# Interface replacements in a minibinder against ribosome-binding factor A

Target, ribosome-binding factor A from Alphaproteobacteria: MPSSAPSQRQLRVGEQARHALSDVLQREDMRDPALEGAVISVSEVRMSPDLKIATVFVSPLSGDKEAIIAALNRHARYIRGRVSPALRQMKYMPEFRFHLDTSYENFEKIDRILRSPEVARDLGDADDEDDNG

Starting minibinder, 76 residues: HDDEEDDAAYERRLRVVRRLIDRERREYLREFRRKEGPLGPEVEQFIVDIFEELFEVFKARLEEERDRRKRRRRAQ

Predicted starting complex, target first:
């Protein structure tokens, strides 16, 4: 499987899917306790090269994030059916696979480390001790 | 104090950011594999790409700070 940059079509379909998924996740009641009251942002959708698999990164704003991801994957076929009208132009409707997007938490963690007194005082020098220079 | 000093500070901070992001990516993937089992290559690459996007965000912030310091010095 290639790990090269995604094609123009992968990018376009991914963005179309992101928009459609955002609408479905905001409007639909999947009758799952893990999803009750959850506000879920769809950060990005990455299409496989053959467009058969859509990897969906989501950012739940509250609630048990792991339980929410598990619930989304349990309902993936239902969600696929509800998204289908918005993606009618596709030859095949992709399978959806949901994963947690932790980029915001990772950003905050890195930002905090960079602002810490230890790092702020000795920024870069501690990491260069191997060079002895 | 001068442009060379501002550029050197930028490069030091960029190296720290690079190392932190590489460390966080490795830890994230390790925990993901521990909890979820084997990753498909597309999922693994997707996670790698997200951490590279974080690197680009912090790089852009560092570039702006360096450029702002240079502009402020020239205005004196």
């Amino acid at each position: 499987m290639p790990s090269s940059a995604p094609s123009q079509r992968q990018l376009r379909v991914g963005e179309q899917a992101r928009h459609a998924l955002s609408d479905v996740l905001q409007r639909e009641d999947m009758r799952d306790p893990a999803l009750e009251g959850a506000v879920i942002s769809v950060s990005e959708v990455r299409m496989s090269p053959d467009l058969k698999i859509a990897t969906v990164f989501v950012s739940p704003l509250s609630g048990d994030k792991e339980a929410i991801i598990a619930a989304l994957n349990r309902h993936a076929r239902y969600i696929r059916g509800r998204v289908s009208p918005a993606l009618r132009q596709m030859k095949y409707m992709p399978e959806f696979r949901f994963h947690l997007d932790t980029s915001y938490e990772n950003f905050e963690k890195i930002d905090r480390i960079l602002r810490s007194p230890e790092v702020a005082r000795d920024l870069g020098d501690a990491d260069d001790e191997d060079d002895n220079g | 104090h001068d442009d060379e000093e501002d550029d050197a500070a930028y490069e030091r901070r960029l190296r720290v950011v690079r190392r932190l992001i590489d460390r966080e990516r490795r830890e994230y993937l390790r925990e993901f594999r521990r909890k979820e089992g084997p990753l498909g290559p597309e999922v693994e690459q997707f996670i790698v790409d997200i951490f590279e996007e974080l690197f680009e965000v912090f790089k852009a912030r560092l570039e702006e700070e360096r450029d702002r310091r240079k502009r402020r010095r020239r205005a004196q």

The binder's two helices lay across a helical stretch of the target, which presented Phe107, Ile110, Ile113, Leu114 and Leu123 among polar neighbours, and across strands carrying Glu44, Arg46, Phe57 and His99. All structures and binding effects here came from computation rather than experiment. Each trial altered the template, meaning the best design up to that point.

Trial 1. K35H replaced a helix 1 lysine that only grazed target Glu66. The prediction made it a non-event for binding, and the template was kept. The histidine found no lasting partner, and binder Val57 left target Phe107, suggesting that neither contact mattered much.

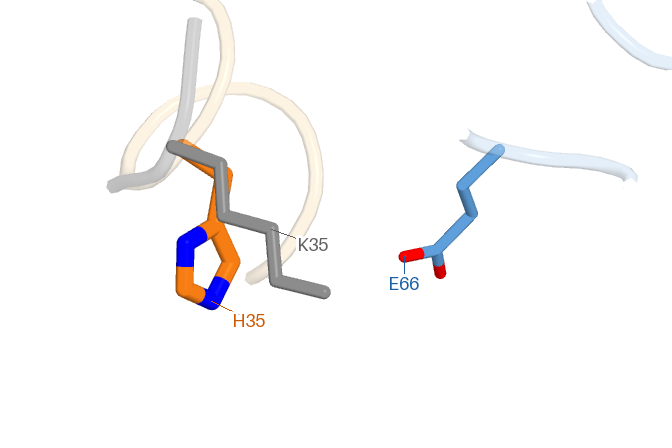
K35H near target Glu66, with the old side chain in gray, the new one in orange and target residues in blue. Throughout, dashed lines are the polar contacts of just the one model drawn; the text goes by what most predictions agree on, which may be fewer bonds.

Trial 2. V17W/F46V/F51Y changed binder Val17, which rested on target Leu114; Phe46, which covered target Glu44, Arg46, Thr55 and Phe57; and Phe51, which met target Asn106. So edited, the binder was predicted to bind less strongly. No reliable pose emerged, so the loss could not be traced to any one replacement.

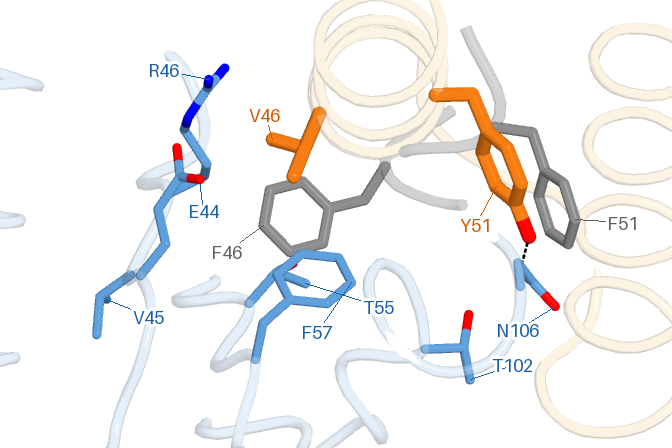
F46V and F51Y, with target Glu44, Arg46, Phe57 and Asn106.

Trial 3. R13K/E24W/R61N altered three charged binder residues. Arg13 had leaned on target Leu123, Glu24 had paired with target Lys109 and touched Ile110, and Arg61 had paired with target Asp111 near Arg115. The modelled variant was seemingly a weaker binder and could not be placed with confidence. Removing two salt bridges at once may have contributed.

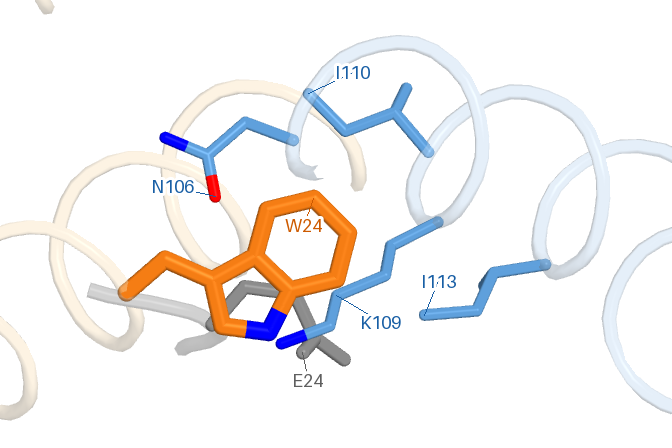
E24W, with target Asn106, Lys109, Ile110 and Ile113.

Trial 4. V43N put a polar amide in place of a helix 2 valine that brushed target Thr55. This was a predicted loss for binding. The pose was uncertain, and so faint an original contact did not explain the result.

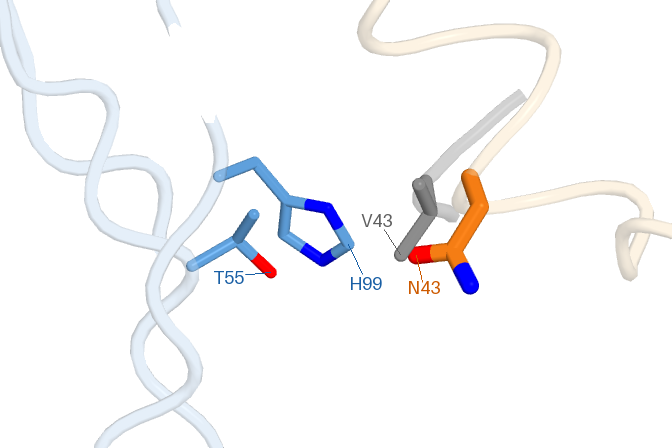
V43N laid onto the earlier design's pose, with target Thr55 and His99.

Trial 5. E42F exchanged a glutamate lying against Ser48, in a target loop, for an aromatic ring. With this replacement the binder was expected to hold the target less strongly. No dependable pose was obtained, though a large nonpolar group may have been ill suited to this polar spot.

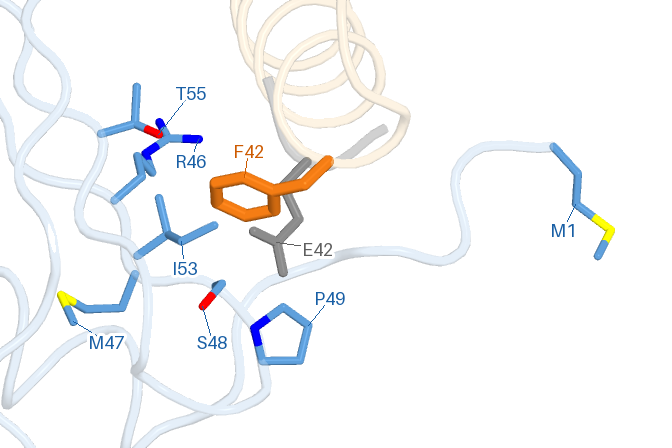
E42F, with target Arg46, Met47, Ser48 and Pro49.

Trial 6. I50K placed a lysine in helix 2 where isoleucine had rested against target Phe57 and Ser103. Modelled in the complex, the variant appeared a far stronger binder and became the template. The lysine formed a salt bridge with target Glu44. Binder Arg13 also paired with target Asp125, and binder Tyr28 gained a hydrogen bond to target Thr102 and contact with Asn106, while binder Val57 left target Phe107. A long, positive side chain probably suited the nearby acid better than a hydrocarbon did.

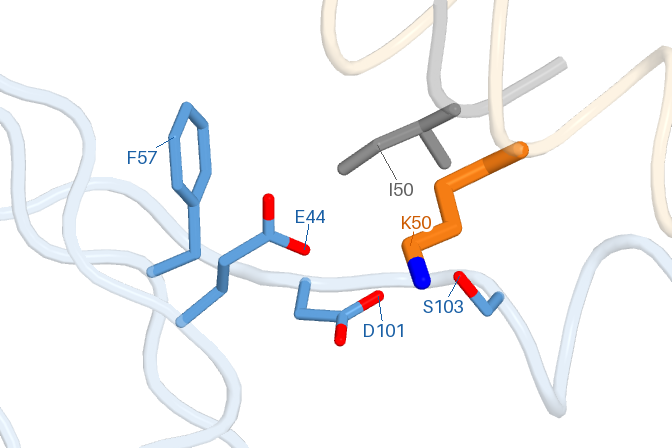
I50K, with target Glu44, Phe57, Asp101 and Ser103.

Trial 7. E24D shortened the helix 1 glutamate that lay along target Lys109 and Ile110 and paired with that lysine. It was computed to be a large loss for binding. Aspartate kept the salt bridge but not the packing, and binder Leu20, Tyr28 and Val43 came away from target Leu114, Asn106 and His99, respectively. Charge alone was apparently insufficient without glutamate's extra methylene.

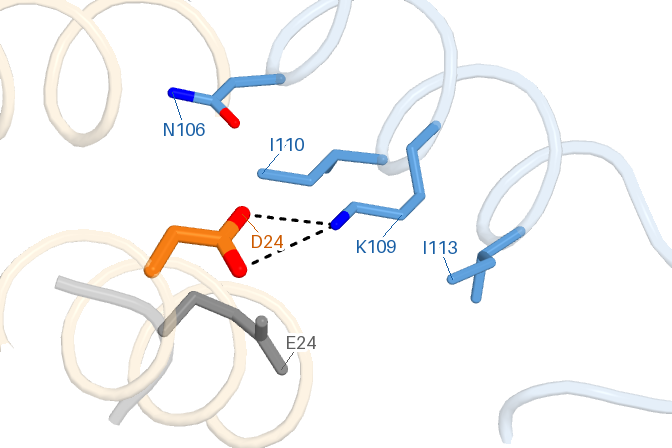
E24D, with target Asn106, Lys109, Ile110 and Ile113.

Trial 8. R12L replaced a helix 1 arginine in marginal contact with target Leu123. The edited binder was predicted to bind about as strongly, and the template stood. Leucine made no persistent contact, consistent with a peripheral position.

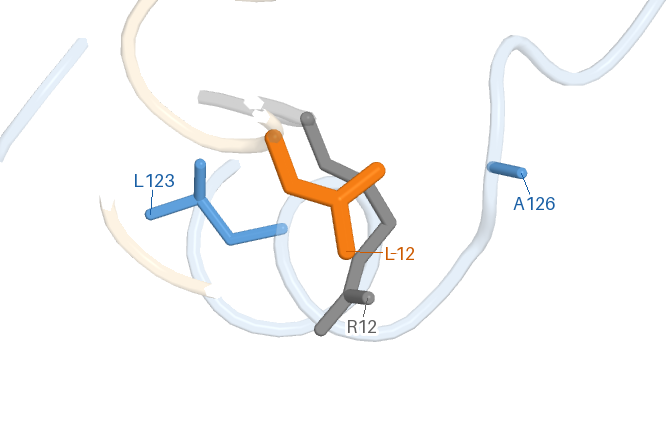
R12L, with target Leu123 and Ala126.

Trial 9. E36Y/F58R/R72K changed binder Glu36 and Arg72, which lacked regular partners, and Phe58, which sat among target Phe107, Ile110, Asp111 and Leu114. In the model, this variant looked a weaker binder. Its Tyr36 hydrogen-bonded to target Glu66, its Arg58 paired with target Asp111 and touched Leu114, and its Lys72 grazed target Asp130. Binder Arg13 and Val17 lost target Asp125 and Leu114, respectively. The new polar contacts may not have repaid the lost aromatic packing, although no replacement was tested alone.

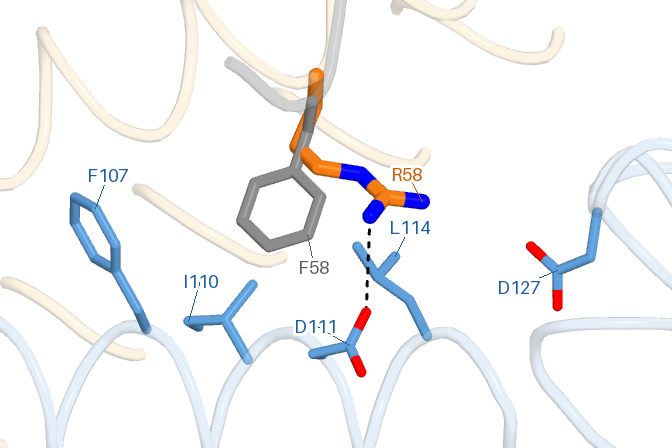
F58R, with target Phe107, Ile110, Asp111 and Leu114.

Trial 10. F46A/F58Q/R69Y removed two binder rings, Phe46 from target Glu44, Arg46, Phe57 and Asp101, and Phe58 from the patch around target Phe107. It also replaced an arginine that skimmed target Asp128. The calculation indicated a large loss for binding and gave no trustworthy pose. Stripping two broad contacts from helix 2 was a plausible cause.

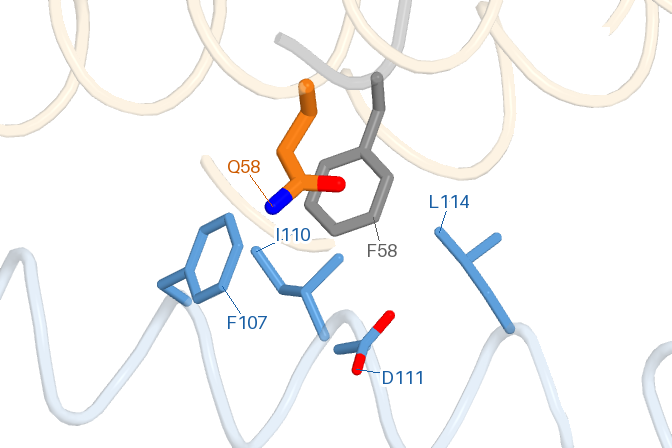
F58Q, with target Phe107, Ile110, Asp111 and Leu114.

Trial 11. I21W/K35Y/D49V enlarged binder Ile21, which touched target Ile110, and replaced binder Lys35 and Asp49, which in this template formed salt bridges with target Glu66 and Arg46. The resulting binder was expected to bind far less strongly. Its placement was unresolved, so crowding and lost charge pairs both remained possible explanations.

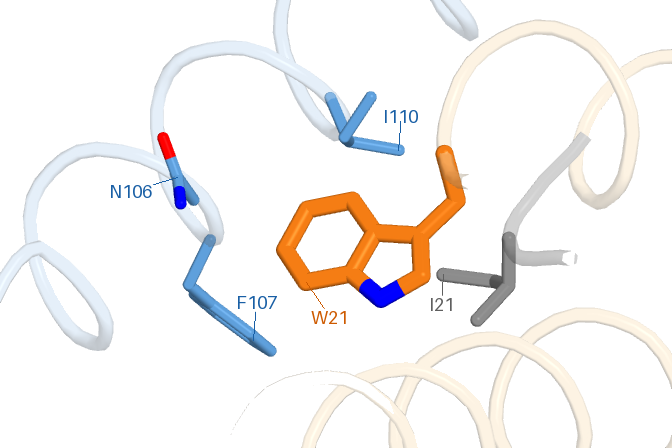
I21W, with target Asn106, Phe107 and Ile110.

Trial 12. F46Y added a hydroxyl to the ring covering target Glu44, Arg46, Phe57 and Asp101. As modelled, the variant seemed no different as a binder and was not retained. Tyrosine kept all those partners but Asp101. Binder Asp49 and Lys50 lost their salt bridges and Val43 left target His99, while binder Glu27, Phe32 and Glu36 gained target Lys109, Phe57 and His99, respectively. These shifts may have cancelled out.

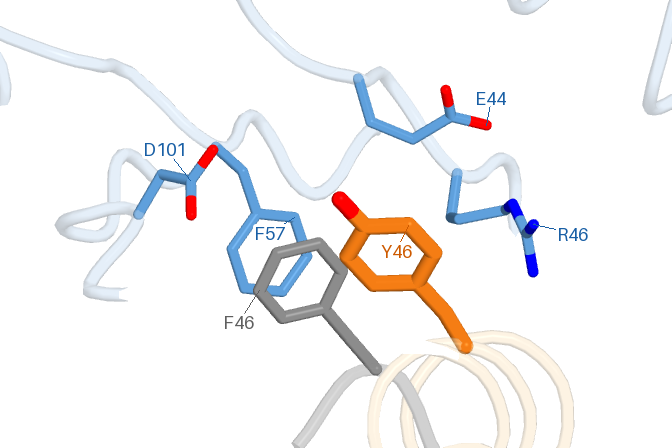
F46Y, with target Glu44, Arg46, Phe57 and Asp101.

Trial 13. G40E introduced an acid into the loop between the binder's helices, where glycine had made no stable target contact. This was a predicted gain for binding, and the variant became the template. The glutamate formed a salt bridge with target Arg97, probably helping by extending the interface to another charge on the strands.

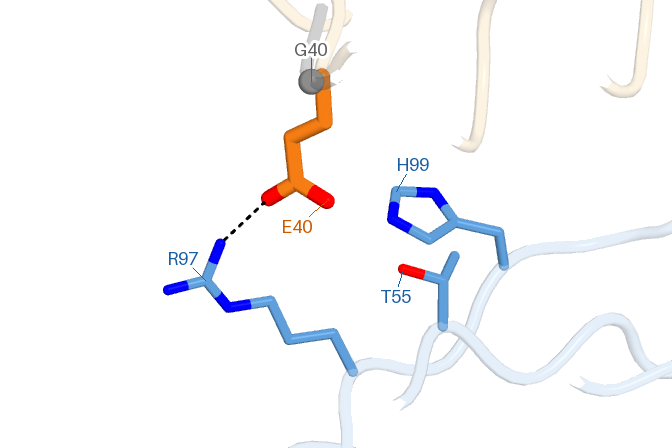
G40E, with target Thr55, Arg97 and His99.

Trial 14. L20V/F32L/Q45D changed binder Leu20, which lay on target Ile113 and Leu114, and binder Phe32 and Gln45, which only brushed target His99 and Arg46, respectively. The edited binder was computed to bind more strongly, and all three replacements entered the template. Valine kept both partners, leucine settled against target His99, and aspartate grazed target Pro2 and Arg46. Binder Glu36 gained a hydrogen bond to target His99, binder Glu24 shifted its packing from target Lys109 to Ile113, and binder Glu42 left target Thr55. A closer fit around the histidine may have helped, but the credit could not be divided.

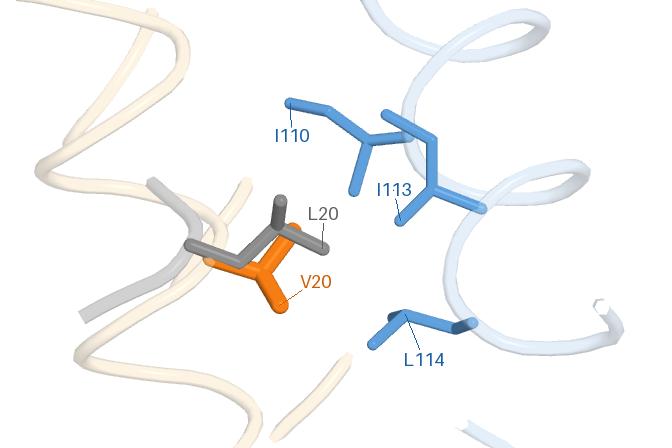
L20V, with target Ile110, Ile113 and Leu114.

Trial 15. I21H/Y28L/F58V altered binder Ile21 on target Ile110, binder Tyr28 on target Thr102 and Asn106, and binder Phe58 on the patch around target Phe107. The modelled variant appeared a weaker binder. Histidine still met target Ile110, but leucine lost the hydrogen bond and scarcely reached either partner, while valine only skimmed target Leu114. Binder Leu54 also left target Asn106. Reduced coverage of the target's helical stretch was the likely combined cost.

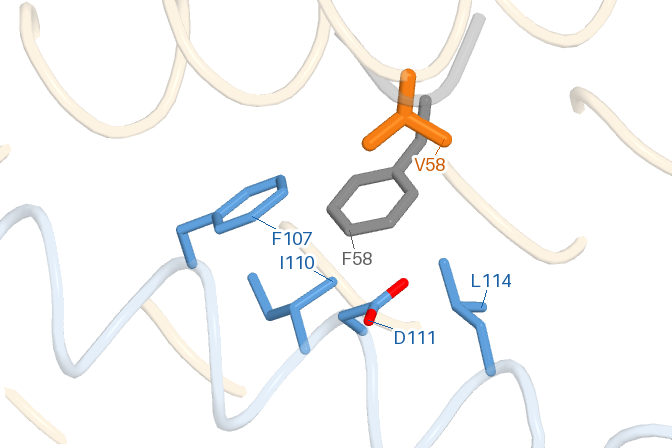
F58V, with target Phe107, Ile110, Asp111 and Leu114.

Trial 16. R23K kept the positive charge at a helix 1 position that lightly touched target Ile113. In the prediction it made no real difference to binding, and it was not carried forward. Lysine had no consistent partner, and although binder Glu24 regained packing against target Lys109, the position seemed to contribute little.

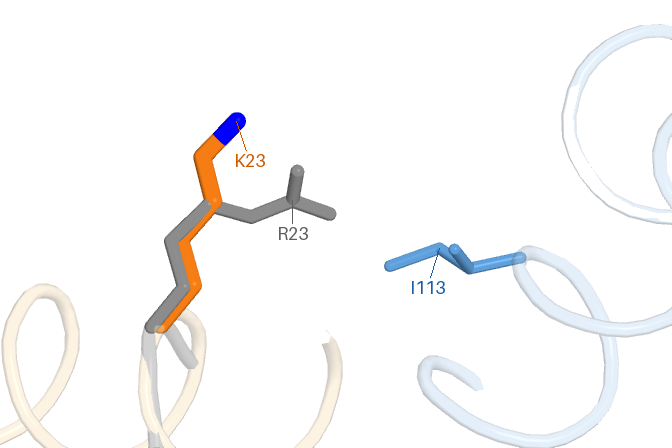
R23K, with target Ile113.

Trial 17. V16W/I21F/D49W put aromatic rings at binder Val16, Ile21 and Asp49, whose respective target partners were Leu123, Ile110 and Arg46. With these replacements, weaker binding was expected. Binder Trp16 reached target Leu114, Ala120 and Leu123, and Phe21 kept target Ile110, but Trp49 merely grazed target Glu44 and Arg46. The salt bridges from binder positions 49 and 50 disappeared, and binder Arg13 left target Leu123. The added packing apparently failed to offset these losses.

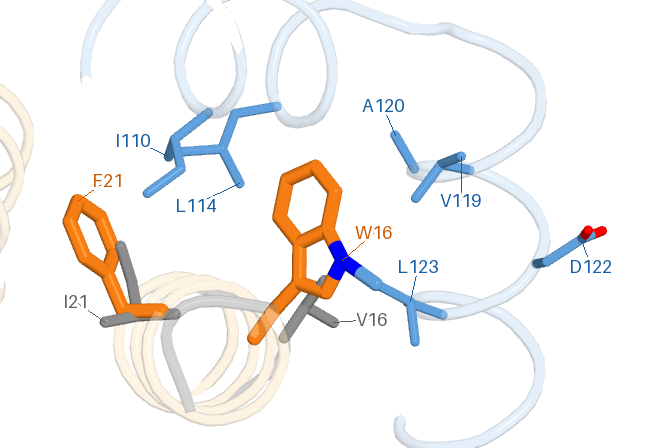
V16W and I21F, with target Ile110, Leu114, Ala120 and Leu123.

Trial 18. F51R brought a charge to helix 2 where phenylalanine had rested on target Asn106 and Ile110. Modelled with the target, the variant was seemingly a far weaker binder. Arginine lay against and hydrogen-bonded to target Asn106 but gave up Ile110, which binder Val20 and Leu54 now touched. Binder Tyr28 lost target Thr102 and Asn106, and binder Glu24 lost target Ile113. The charge probably fitted poorly beside the nonpolar patch and unsettled the tyrosine.

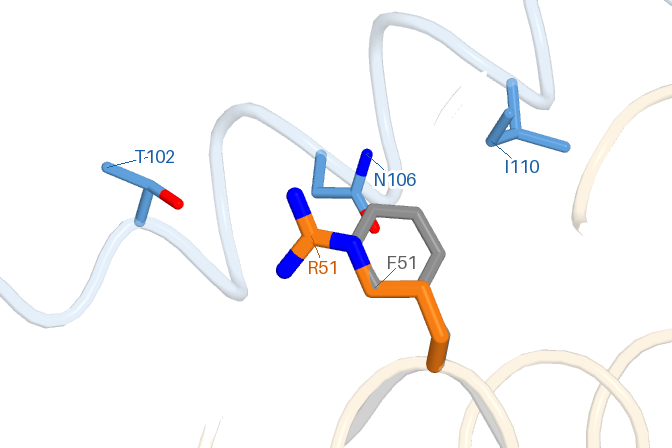
F51R, with target Thr102, Asn106 and Ile110.

The best design came from trial 14 and carried L20V/F32L/G40E/Q45D/I50K. It was predicted to bind far more strongly than the start, with a confidently modelled interface.

Final sequence: HDDEEDDAAYERRLRVVRRVIDRERREYLRELRRKEGPLEPEVEDFIVDKFEELFEVFKARLEEERDRRKRRRRAQ

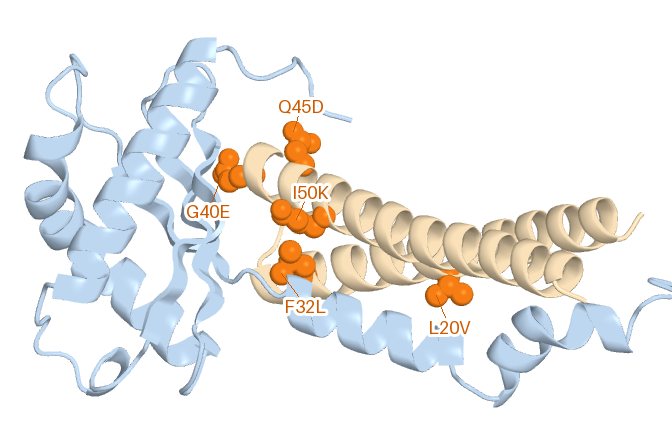
The final complex, with the target pale blue, the binder pale orange and the side chains that differ from the start as orange spheres.

The predictions favored nonpolar cover for the target's helical stretch, with binder Phe51, Leu54 and Phe58 on helix 2 and compact Val16, Val17, Val20 and Ile21 on helix 1. Alongside these, binder Tyr28 hydrogen-bonded to target Thr102. Over the strands, they favored phenylalanine or tyrosine at binder position 46 and valine at 43, and the best design also set Leu32 against target His99.

They also favored complementary charges, most clearly binder Lys50 facing target Glu44, binder Glu40 facing target Arg97, and a full-length glutamate at binder position 24 facing target Lys109. The salt bridges from binder Asp49 and Arg61 to target Arg46 and Asp111 were less certain requirements, since both residues were only replaced in combinations. Binder positions 12, 23 and 35 tolerated the single replacements tried. The predictions argued against aspartate at 24, phenylalanine at 42, asparagine at 43 and arginine at 51, and against every combination that removed the ring at 46 or 58 or put one at 21.